# A minibinder against a beta-propeller fold lactonase family protein

The target was a beta-propeller fold lactonase family protein from Natrarchaeobaculum sulfurireducens, and the sequence used may represent one domain of it. The site comprised a strand near its N-terminus, the neighbouring strands and loops, and the end of the chain. The binder was a 71-residue minibinder.

Target sequence: MSRPTHGAIANDGTVALVSGTGPSDVGGSLEVFDGEEVHLERQFNATTGLPAIRADGSFVAVSTRPPASTVTLFDVGANRAVAAQTVPRRTPRVLGFHGDGKYLYVGIRRNDDPYLALDTTGTVLWGSDRFRASRPLRARLESLTEQLRS

Starting binder sequence: MKKKILKLMKKYAKKGSVVIMITRKEGKVRIYSNGKIIKFFRYSGDLRKAIKEAVKEVKKRGKKKRLVIID

This is the structural model for those sequences.
């Protein structure tokens, strides 16, 4: 990783570190590591944003700007992507995991307005006009929005 | 670009988030909690080792959101 810019640290000390753009690459990169051991490493075709890591260190989410416009959810222990949600021509932003660790929230417009939620298997629980959240999940999204604004 | 990072740092440092700020040009690590530096140290060479040392400090802070910003 040539130009790291942002990162997030789980409660167990696992670090997700992103590079926005490298000198030899047009896109960003991700490394997830614990001390000296790299558990997951990825390259992207677009600039990456601030990552999110679940408190237990087991899941990391990274967003990319246009043209990729994708949120990717990684299972760190399995070293693989479990979901990728593309929102064409938009800039998705990972807002964070819910306090119980079950959901990843993603915004598109302002940081404090969730747009969709994913569970840790990658199922989209709520989204744009093509997806609908259950009533309890919608209430949780509204509560998350309030917490992010405060 | 950097303005967004500084804005996020100020927001989270104020709300009890722990922010590790690393200035590579100076070789400095600053750890912020509640808008105050709670730890400061210098490093040379290996950025990964500097982050490892900073992680030791932030693990003491419980379940708060923990960010790394590298300038």
């Amino acid at each position: 990783m040539s130009r790291p810019t942002h990162g997030a640290i789980a409660n167990d000390g696992t670090v997700a570190l992103v590079s926005g753009t490298g000198p030899s690459d047009v896109g960003g990169s991700l490394e997830v590591f614990d001390g000296e051991e790299v558990h997951l490493e990825r390259q992207f075709n677009a600039t990456t944003g601030l990552p999110a890591i679940r408190a237990d260190g087991s899941f990391v989410a990274v967003s990319t700007r246009p043209p990729a416009s994708t949120v990717t959810l990684f299972d760190v222990g399995a070293n693989r992507a479990v979901a990728a949600q593309t929102v064409p021509r938009r800039t998705p932003r990972v807002l964070g995991f819910h306090g119980d660790g079950k959901y990843l929230y993603v915004g598109i417009r302002r940081n404090d307005d969730p747009y969709l939620a994913l569970d840790t298997t990658g199922t989209v629980l709520w989204g744009s006009d093509r997806f609908r959240a259950s009533r309890p999940l919608r209430a949780r999204l509204e509560s998350l929005t309030e917490q992010l604004r405060s | 670009m950097k303005k967004k990072i500084l804005k996020l740092m100020k927001k989270y440092a104020k709300k009890g988030s722990v922010v590790i700020m690393i200035t590579r040009k100076e070789g400095k690590v600053r750890i912020y909690s509640n808008g105050k530096i709670i730890k400061f140290f210098r490093y040379s060479g290996d950025l990964r080792k500097a982050i490892k040392e900073a992680v030791k400090e932030v693990k003491k802070r419980g379940k708060k959101k923990r960010l790394v910003i590298i300038d």

All structures and binding effects described here were predicted by computation, and none was measured.

In the starting design, the binder's fourth strand lay alongside the target's N-terminal strand. Binder Arg66, Val68 and Ile70 formed backbone hydrogen bonds with target Ile9, Gly7 and Thr5, respectively. The binder's second helix covered an adjoining hydrophobic patch, formed by target Ile9, Val15, Leu17 and Phe33.

## I20N

Against the target, the I20N form was predicted to perform worse than the starting design, and it was set aside. Ile20, in the binder's first strand, had only grazed target Ile9. Asn20 paired its backbone with target Gly7 and lay against Ala8 and Ile9, but in a different binding pose. These contacts apparently did not compensate for leaving the original arrangement.

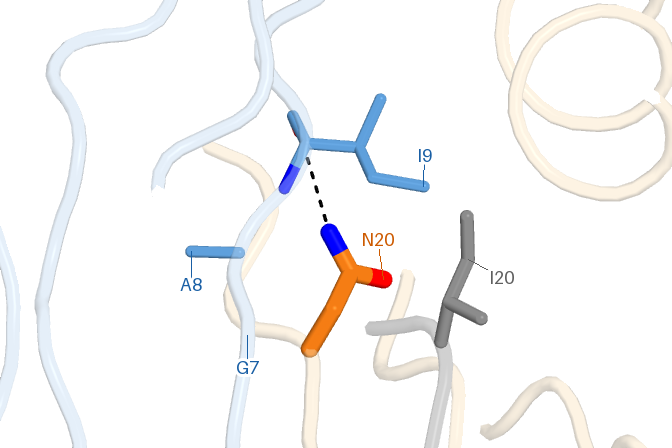
I20N near target Gly7, Ala8 and Ile9, with the old binder overlaid on the new pose, the old side chain gray, the new one orange and target residues blue. The close-ups each come from a single predicted structure, whose polar contacts are dashed; only those that persist from model to model count as bonds in the text.

## K15Y/L47F/I69H/I70T

The K15Y/L47F/I69H/I70T variant lost predicted affinity and was not kept. The binder adopted another pose, in which Phe47 retained the contact with target Pro4 and added Leu17. Binder Thr70, however, lacked isoleucine's backbone bond to target Thr5 and its contact with Pro4. Binder Tyr15 lost lysine's contact with target Ser150, and His69 found no stable partner. Disrupted strand pairing was a plausible cause, although no substitution was isolated.

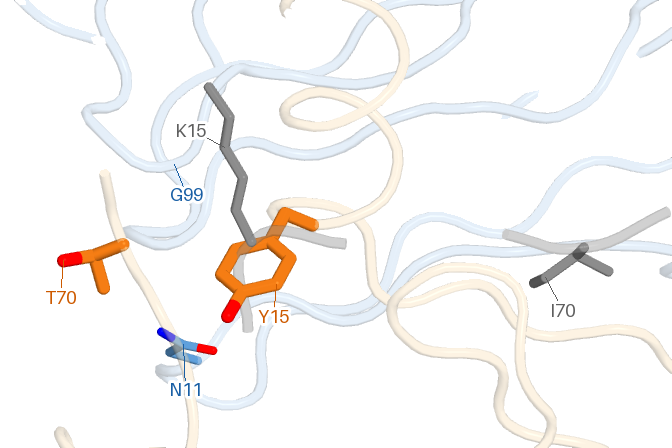
I70T and K15Y with target Asn11 and Gly99, the old binder overlaid on the new pose.

## L8F/R66Y

When introduced into the starting binder, L8F/R66Y greatly impaired predicted binding, and both substitutions were discarded. Binder Leu8 had brushed target Leu50, while binder Arg66 had hydrogen-bonded to the backbone of target Ile9 and Ala10. The variant could not be placed reliably on the target, so what either aromatic ring did remained unknown.

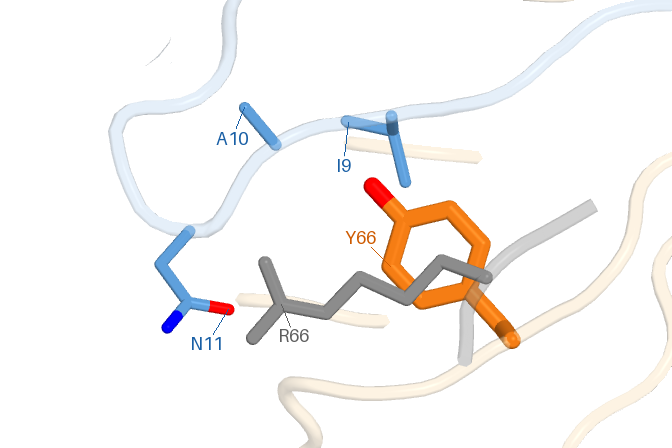
R66Y with target Ile9, Ala10 and Asn11.

## R48N/K49G/G62A/L67M

With R48N/K49G/G62A/L67M, the binder was predicted to hold the target far less firmly, and the starting design stood. Binder Arg48 had formed a salt bridge with target Glu31 and rested against Phe33, and binder Leu67 had contacted target Leu50. No dependable pose emerged for comparison. Asparagine lacks arginine's charge and reach, and glycine tends to destabilize a helix, so either substitution in the second helix might have contributed.

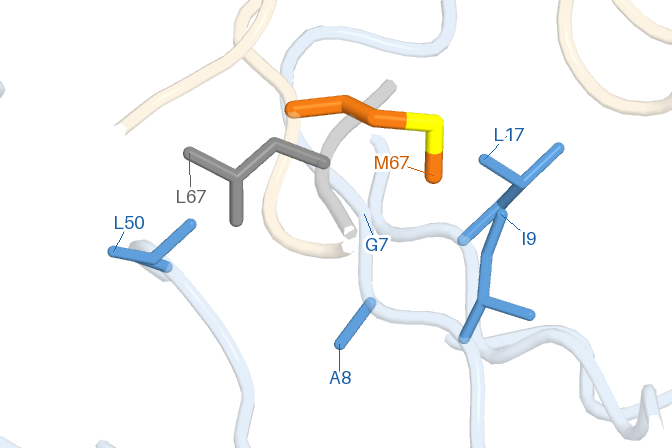
L67M with target Gly7, Ala8, Ile9, Leu17 and Leu50.

## K11E

The change to K11E left the computed hold neither tighter nor looser, and lysine was retained. Neither side chain at this position in the binder's first helix made a lasting target contact, which probably explained why a charge reversal was tolerated.

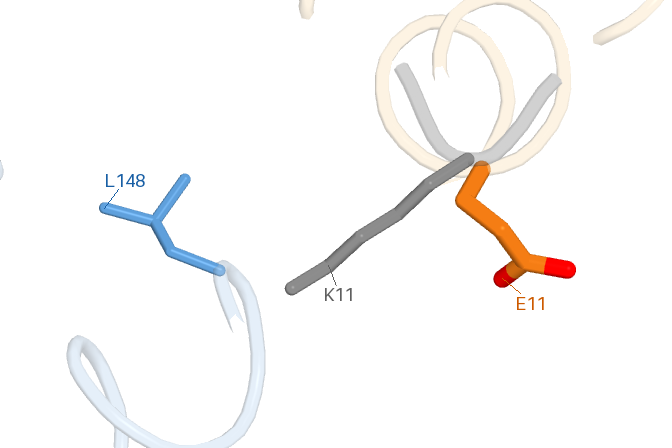
K11E with target Leu148.

## V55S

The V55S variant was predicted to bind better and became the best design so far. Val55, in the binder's second helix, had contacted target Ile9 and Gly13, whereas serine retained only Ile9. The pose shifted, and binder Ile51 lost its contact with target Leu17.

The strand pairing also slipped by one residue. Binder Lys65 replaced Arg66 as the backbone partner of target Ile9 and hydrogen-bonded to target Asn11, while binder Leu67 and Ile69 now paired with target Gly7 and Thr5. The gain may have owed more to this new register than to the serine's own contact.

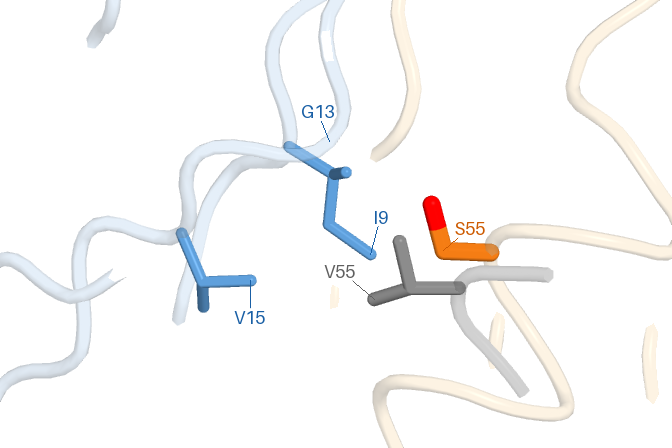
V55S with target Ile9, Gly13 and Val15.

## R24L/R48Y

The R24L/R48Y form was predicted to perform far worse than the best design so far and was dropped. Binder Leu24 lost the contact that Arg24 had made with target Pro4. Binder Tyr48 lay against target Leu17 and Phe33, but offered Glu31 a hydrogen bond in place of a salt bridge. This suggested that the charge at position 48 mattered, although R24L could also have been responsible.

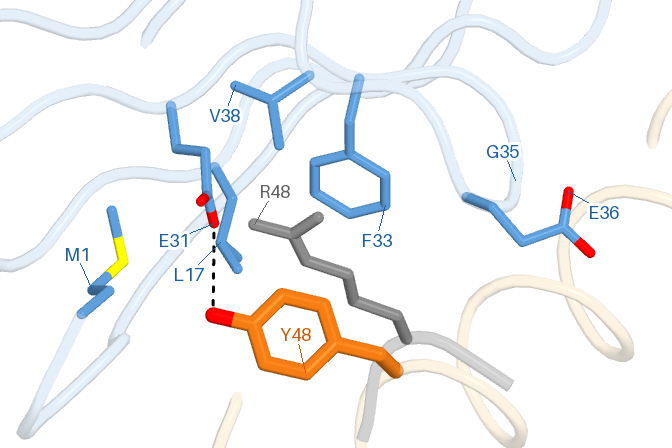
R48Y with target residues including Leu17, Glu31 and Phe33.

## K15H/L67R/I69V/D71E

The K15H/L67R/I69V/D71E variant lost computed affinity and was not carried forward. Binder Arg67 lacked leucine's backbone bond to target Gly7, and binder Val69 contacted target His6 instead of Pro4 and Thr5. The salt bridge from binder Asp71 to target Arg3 disappeared, as did a faint contact between binder Lys15 and target Arg149. Binder Arg66 again paired with target Ile9, so the loss may have reflected an undoing of the new register.

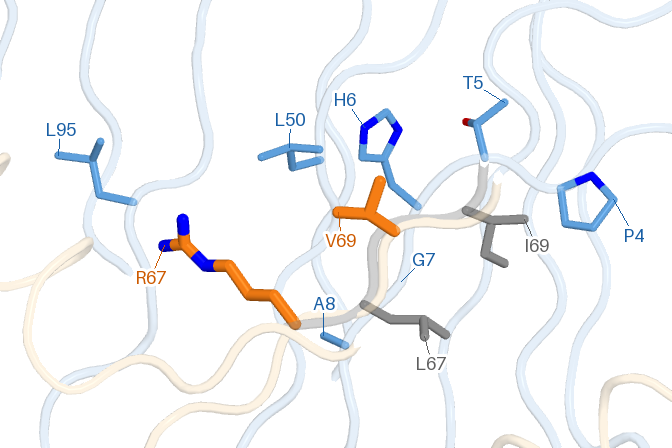
L67R and I69V with target residues including Pro4, Thr5, His6 and Gly7.

## S33L/K52R/S55V/K65A

Introduced together, S33L/K52R/S55V/K65A improved predicted binding and gave the new best design so far. Where binder Lys52 had lacked a stable partner, Arg52 lay against target Gly35 and Glu36 and formed a salt bridge with the latter. Binder Ala65 lost the hydrogen bond to target Asn11 but preserved the backbone pairing with Ile9, which requires no long side chain. Binder position 33 stayed out of contact.

The restored Val55 again covered target Ile9 and Gly13, while binder Ile51 gained target Phe33 and binder Lys59 gained target Asp12 and Gly13. Serine was thus unnecessary for the new register in this combination. Fuller helix contact plausibly explained the gain, but no single substitution could be credited.

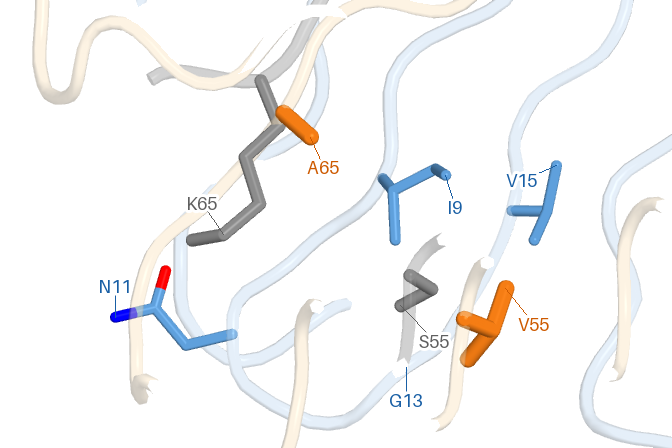
K65A and S55V with target Ile9, Asn11, Gly13 and Val15.

## A13S

With A13S, the modelled binder held the target about as firmly, and alanine was kept. Neither residue at this first-helix position engaged the target consistently, so the added hydroxyl apparently had nothing to contribute.

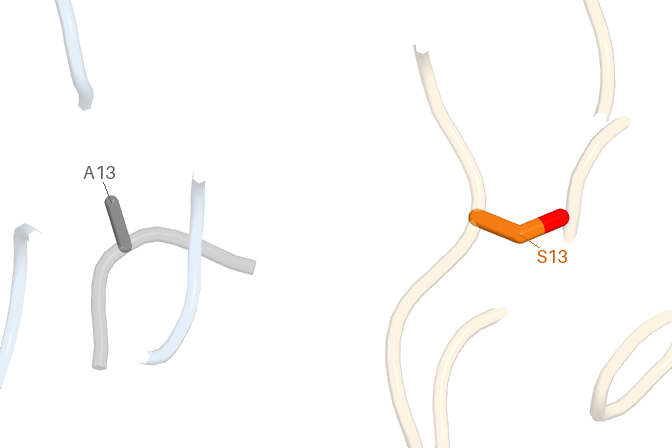
A13S, with the old binder overlaid on the new pose and no target residue near enough to draw.

## A13H/A65M

The change to A13H/A65M loosened the predicted hold and was rejected. Binder position 13 remained out of contact. In a different pose, binder Met65 touched target Ile9 and Asn11 and made a backbone hydrogen bond to Asn11, but alanine's pairing with Ile9 was gone. Length alone seemed an insufficient explanation, because lysine had earlier supported that pairing, and an indirect effect of His13 could not be excluded.

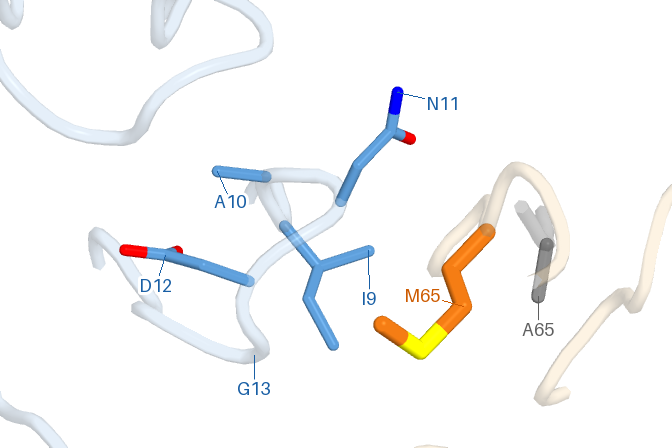
A65M with target Ile9 through Gly13, the old binder overlaid on the new pose.

## G16S/R66Q

The G16S/R66Q variant bound better in the prediction and was kept as the best design so far. Binder Ser16 lightly touched target Arg149, where glycine had made no persistent contact. Binder Gln66, like arginine, only skimmed the surface around target Gly7 and Leu50. The clearest addition lay elsewhere, in a hydrogen bond from binder Lys64 to the backbone of target Leu148. The substituted residues' own contacts did little to explain the improvement.

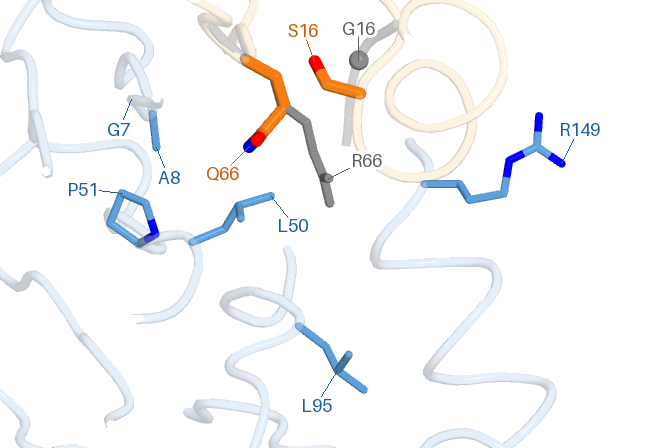
R66Q and G16S with target residues including Gly7, Leu50 and Arg149.

## V58A/K64I

Against the target, the V58A/K64I form was predicted to perform far worse than the best design so far, and it was discarded. Binder Ile64 exchanged lysine's hydrogen bond to target Leu148 for a nonpolar contact with Ile9. Position 58, in the binder's second helix, had no stable target contact before or after. The contacts alone did not account for so large a loss.

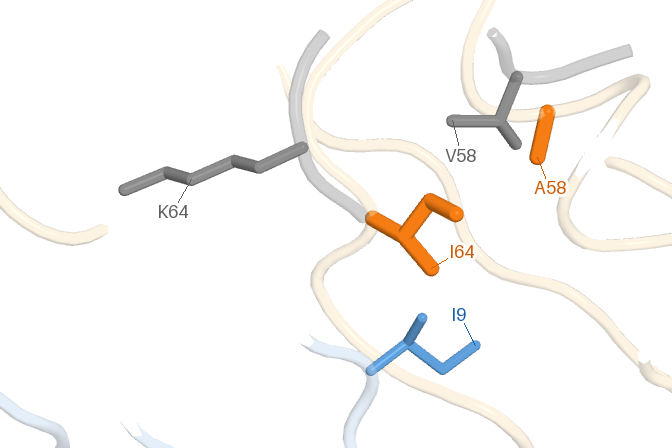
K64I and V58A with target Ile9, the old binder overlaid on the new pose.

## K64I

The K64I variant roughly kept its predicted affinity and was not adopted. The bond to target Leu148 was again lost, but in a shifted pose binder Ile64 contacted target Ala10 and Ala55. The backbones of binder residues 63 and 64 bonded to target Asn11, and binder Val58 settled against target Ile9.

This comparison implicated V58A in the preceding loss, at least alongside Ile64. Valine may have supported the binder's fold or supplied a compensating contact beyond alanine's reach.

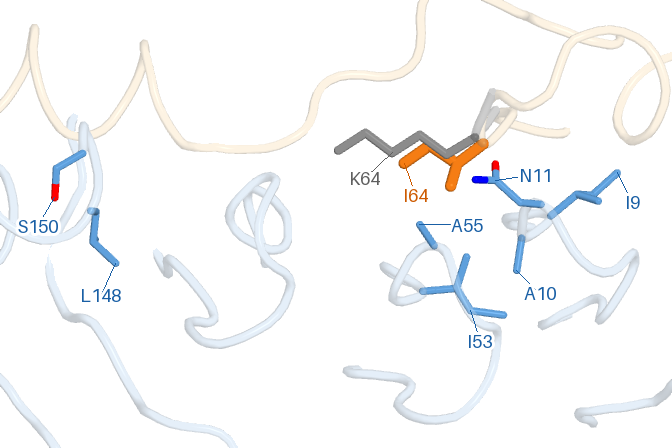
K64I with target residues including Ala10, Asn11, Ala55 and Leu148.

## L67T

When introduced alone, L67T severely impaired predicted binding, so leucine stayed. Binder Leu67 had both paired with and covered target Gly7, whereas threonine made only glancing contact with Gly7 and Ile9. The strand reverted to its original register, and binder Ile51, Arg52 and Val55 lost contacts with target Phe33, Glu36 and Gly13, respectively. Because glycine has no side chain, leucine probably filled a space that the shorter, polar threonine could not.

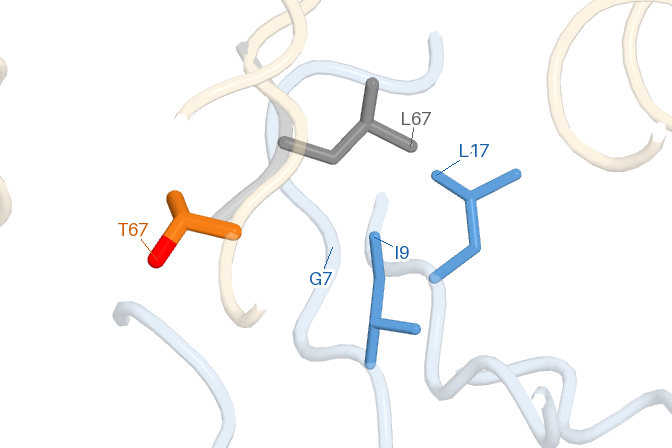
L67T with target Gly7, Ile9 and Leu17.

## S17P/K28T/N34K/K64V

With S17P/K28T/N34K/K64V, the binder was expected to hold the target about as firmly, and the best design so far was unchanged. Binder Pro17 lost serine's marginal contact with target Arg149, and positions 28 and 34 remained unengaged. Binder Val64 gave up target Leu148 for a backbone hydrogen bond to Asn11 and contact with Ala55. As the pose shifted, target Ile9 gained nonpolar contact with binder Val58 and lost it with Ala65. These exchanges appeared to balance.

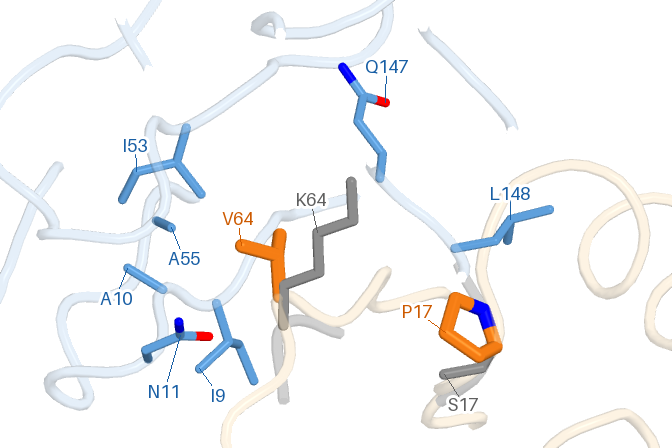
K64V and S17P with target residues including Ile9, Asn11, Ala55 and Leu148.

## R52A/K64V

The change to R52A/K64V made the computed hold neither appreciably tighter nor looser, and it was not retained. Binder Val64 again traded target Leu148 for Asn11 and Ala55. Binder Ala52 lost arginine's contacts with target Gly35 and Glu36, including the salt bridge. That bridge therefore seemed dispensable, at least in this shifted pose.

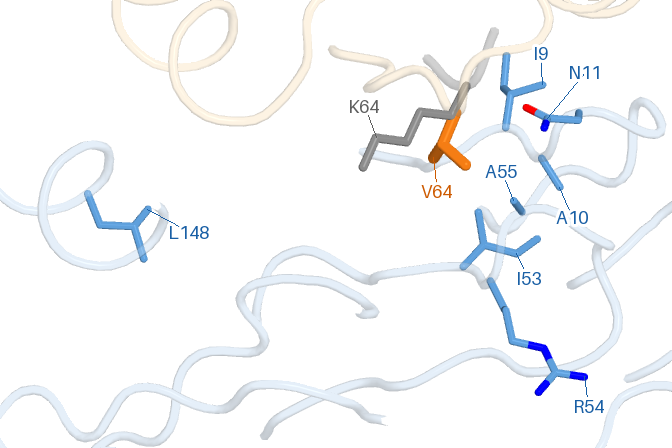
K64V with target residues including Ile9, Asn11, Ala55 and Leu148.

## The resulting binder

The best design overall was the one produced by G16S/R66Q, and it was predicted to bind far better than the start. It carried G16S/S33L/K52R/K65A/R66Q, position 55 having returned to valine. Its interface was modelled with confidence.

Final binder sequence: MKKKILKLMKKYAKKSSVVIMITRKEGKVRIYLNGKIIKFFRYSGDLRKAIREAVKEVKKRGKKAQLVIID

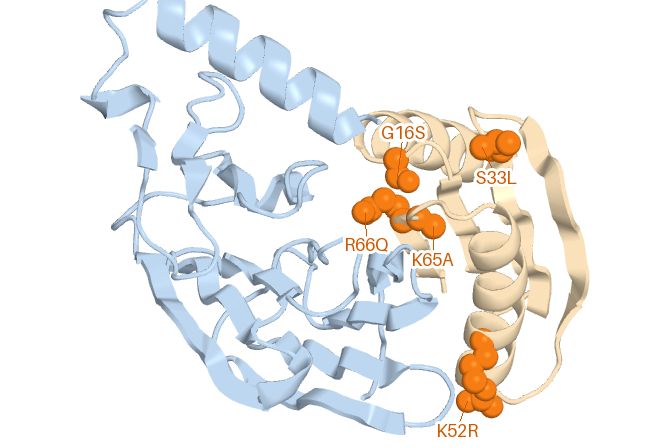
The final complex, with the target pale blue, the binder pale orange and side chains that differ from the start as orange spheres.

## What the target wanted from a binder

The predictions favored a strand pairing in which binder Ala65, Leu67 and Ile69 bonded to the backbone of target Ile9, Gly7 and Thr5. Alanine sufficed at 65, leucine was strongly preferred to threonine at 67, and isoleucine at 69 also covered target Pro4. Nearby, binder Tyr12 and Val68 engaged target His6, although neither was varied.

The favored designs also presented aliphatic side chains from the second helix, with binder Leu47, Ile51 and Val55 covering target Pro4, Val15, Leu17, Phe33 and Ile9 between them. Position 55 could also accept serine, while valine appeared worth keeping at 58. Binder Arg48 supplied a positive charge opposite target Glu31, and both designs that replaced it fared far worse, though each carried other substitutions. Binder Arg52 appeared less critical, and position 64 accommodated lysine, isoleucine or valine.

The predictions argued against substitutions that broke the strand pairing or returned it to its original register, even when new contacts appeared elsewhere. Single substitutions at positions 11 and 13, which did not engage the target, offered no predicted gain.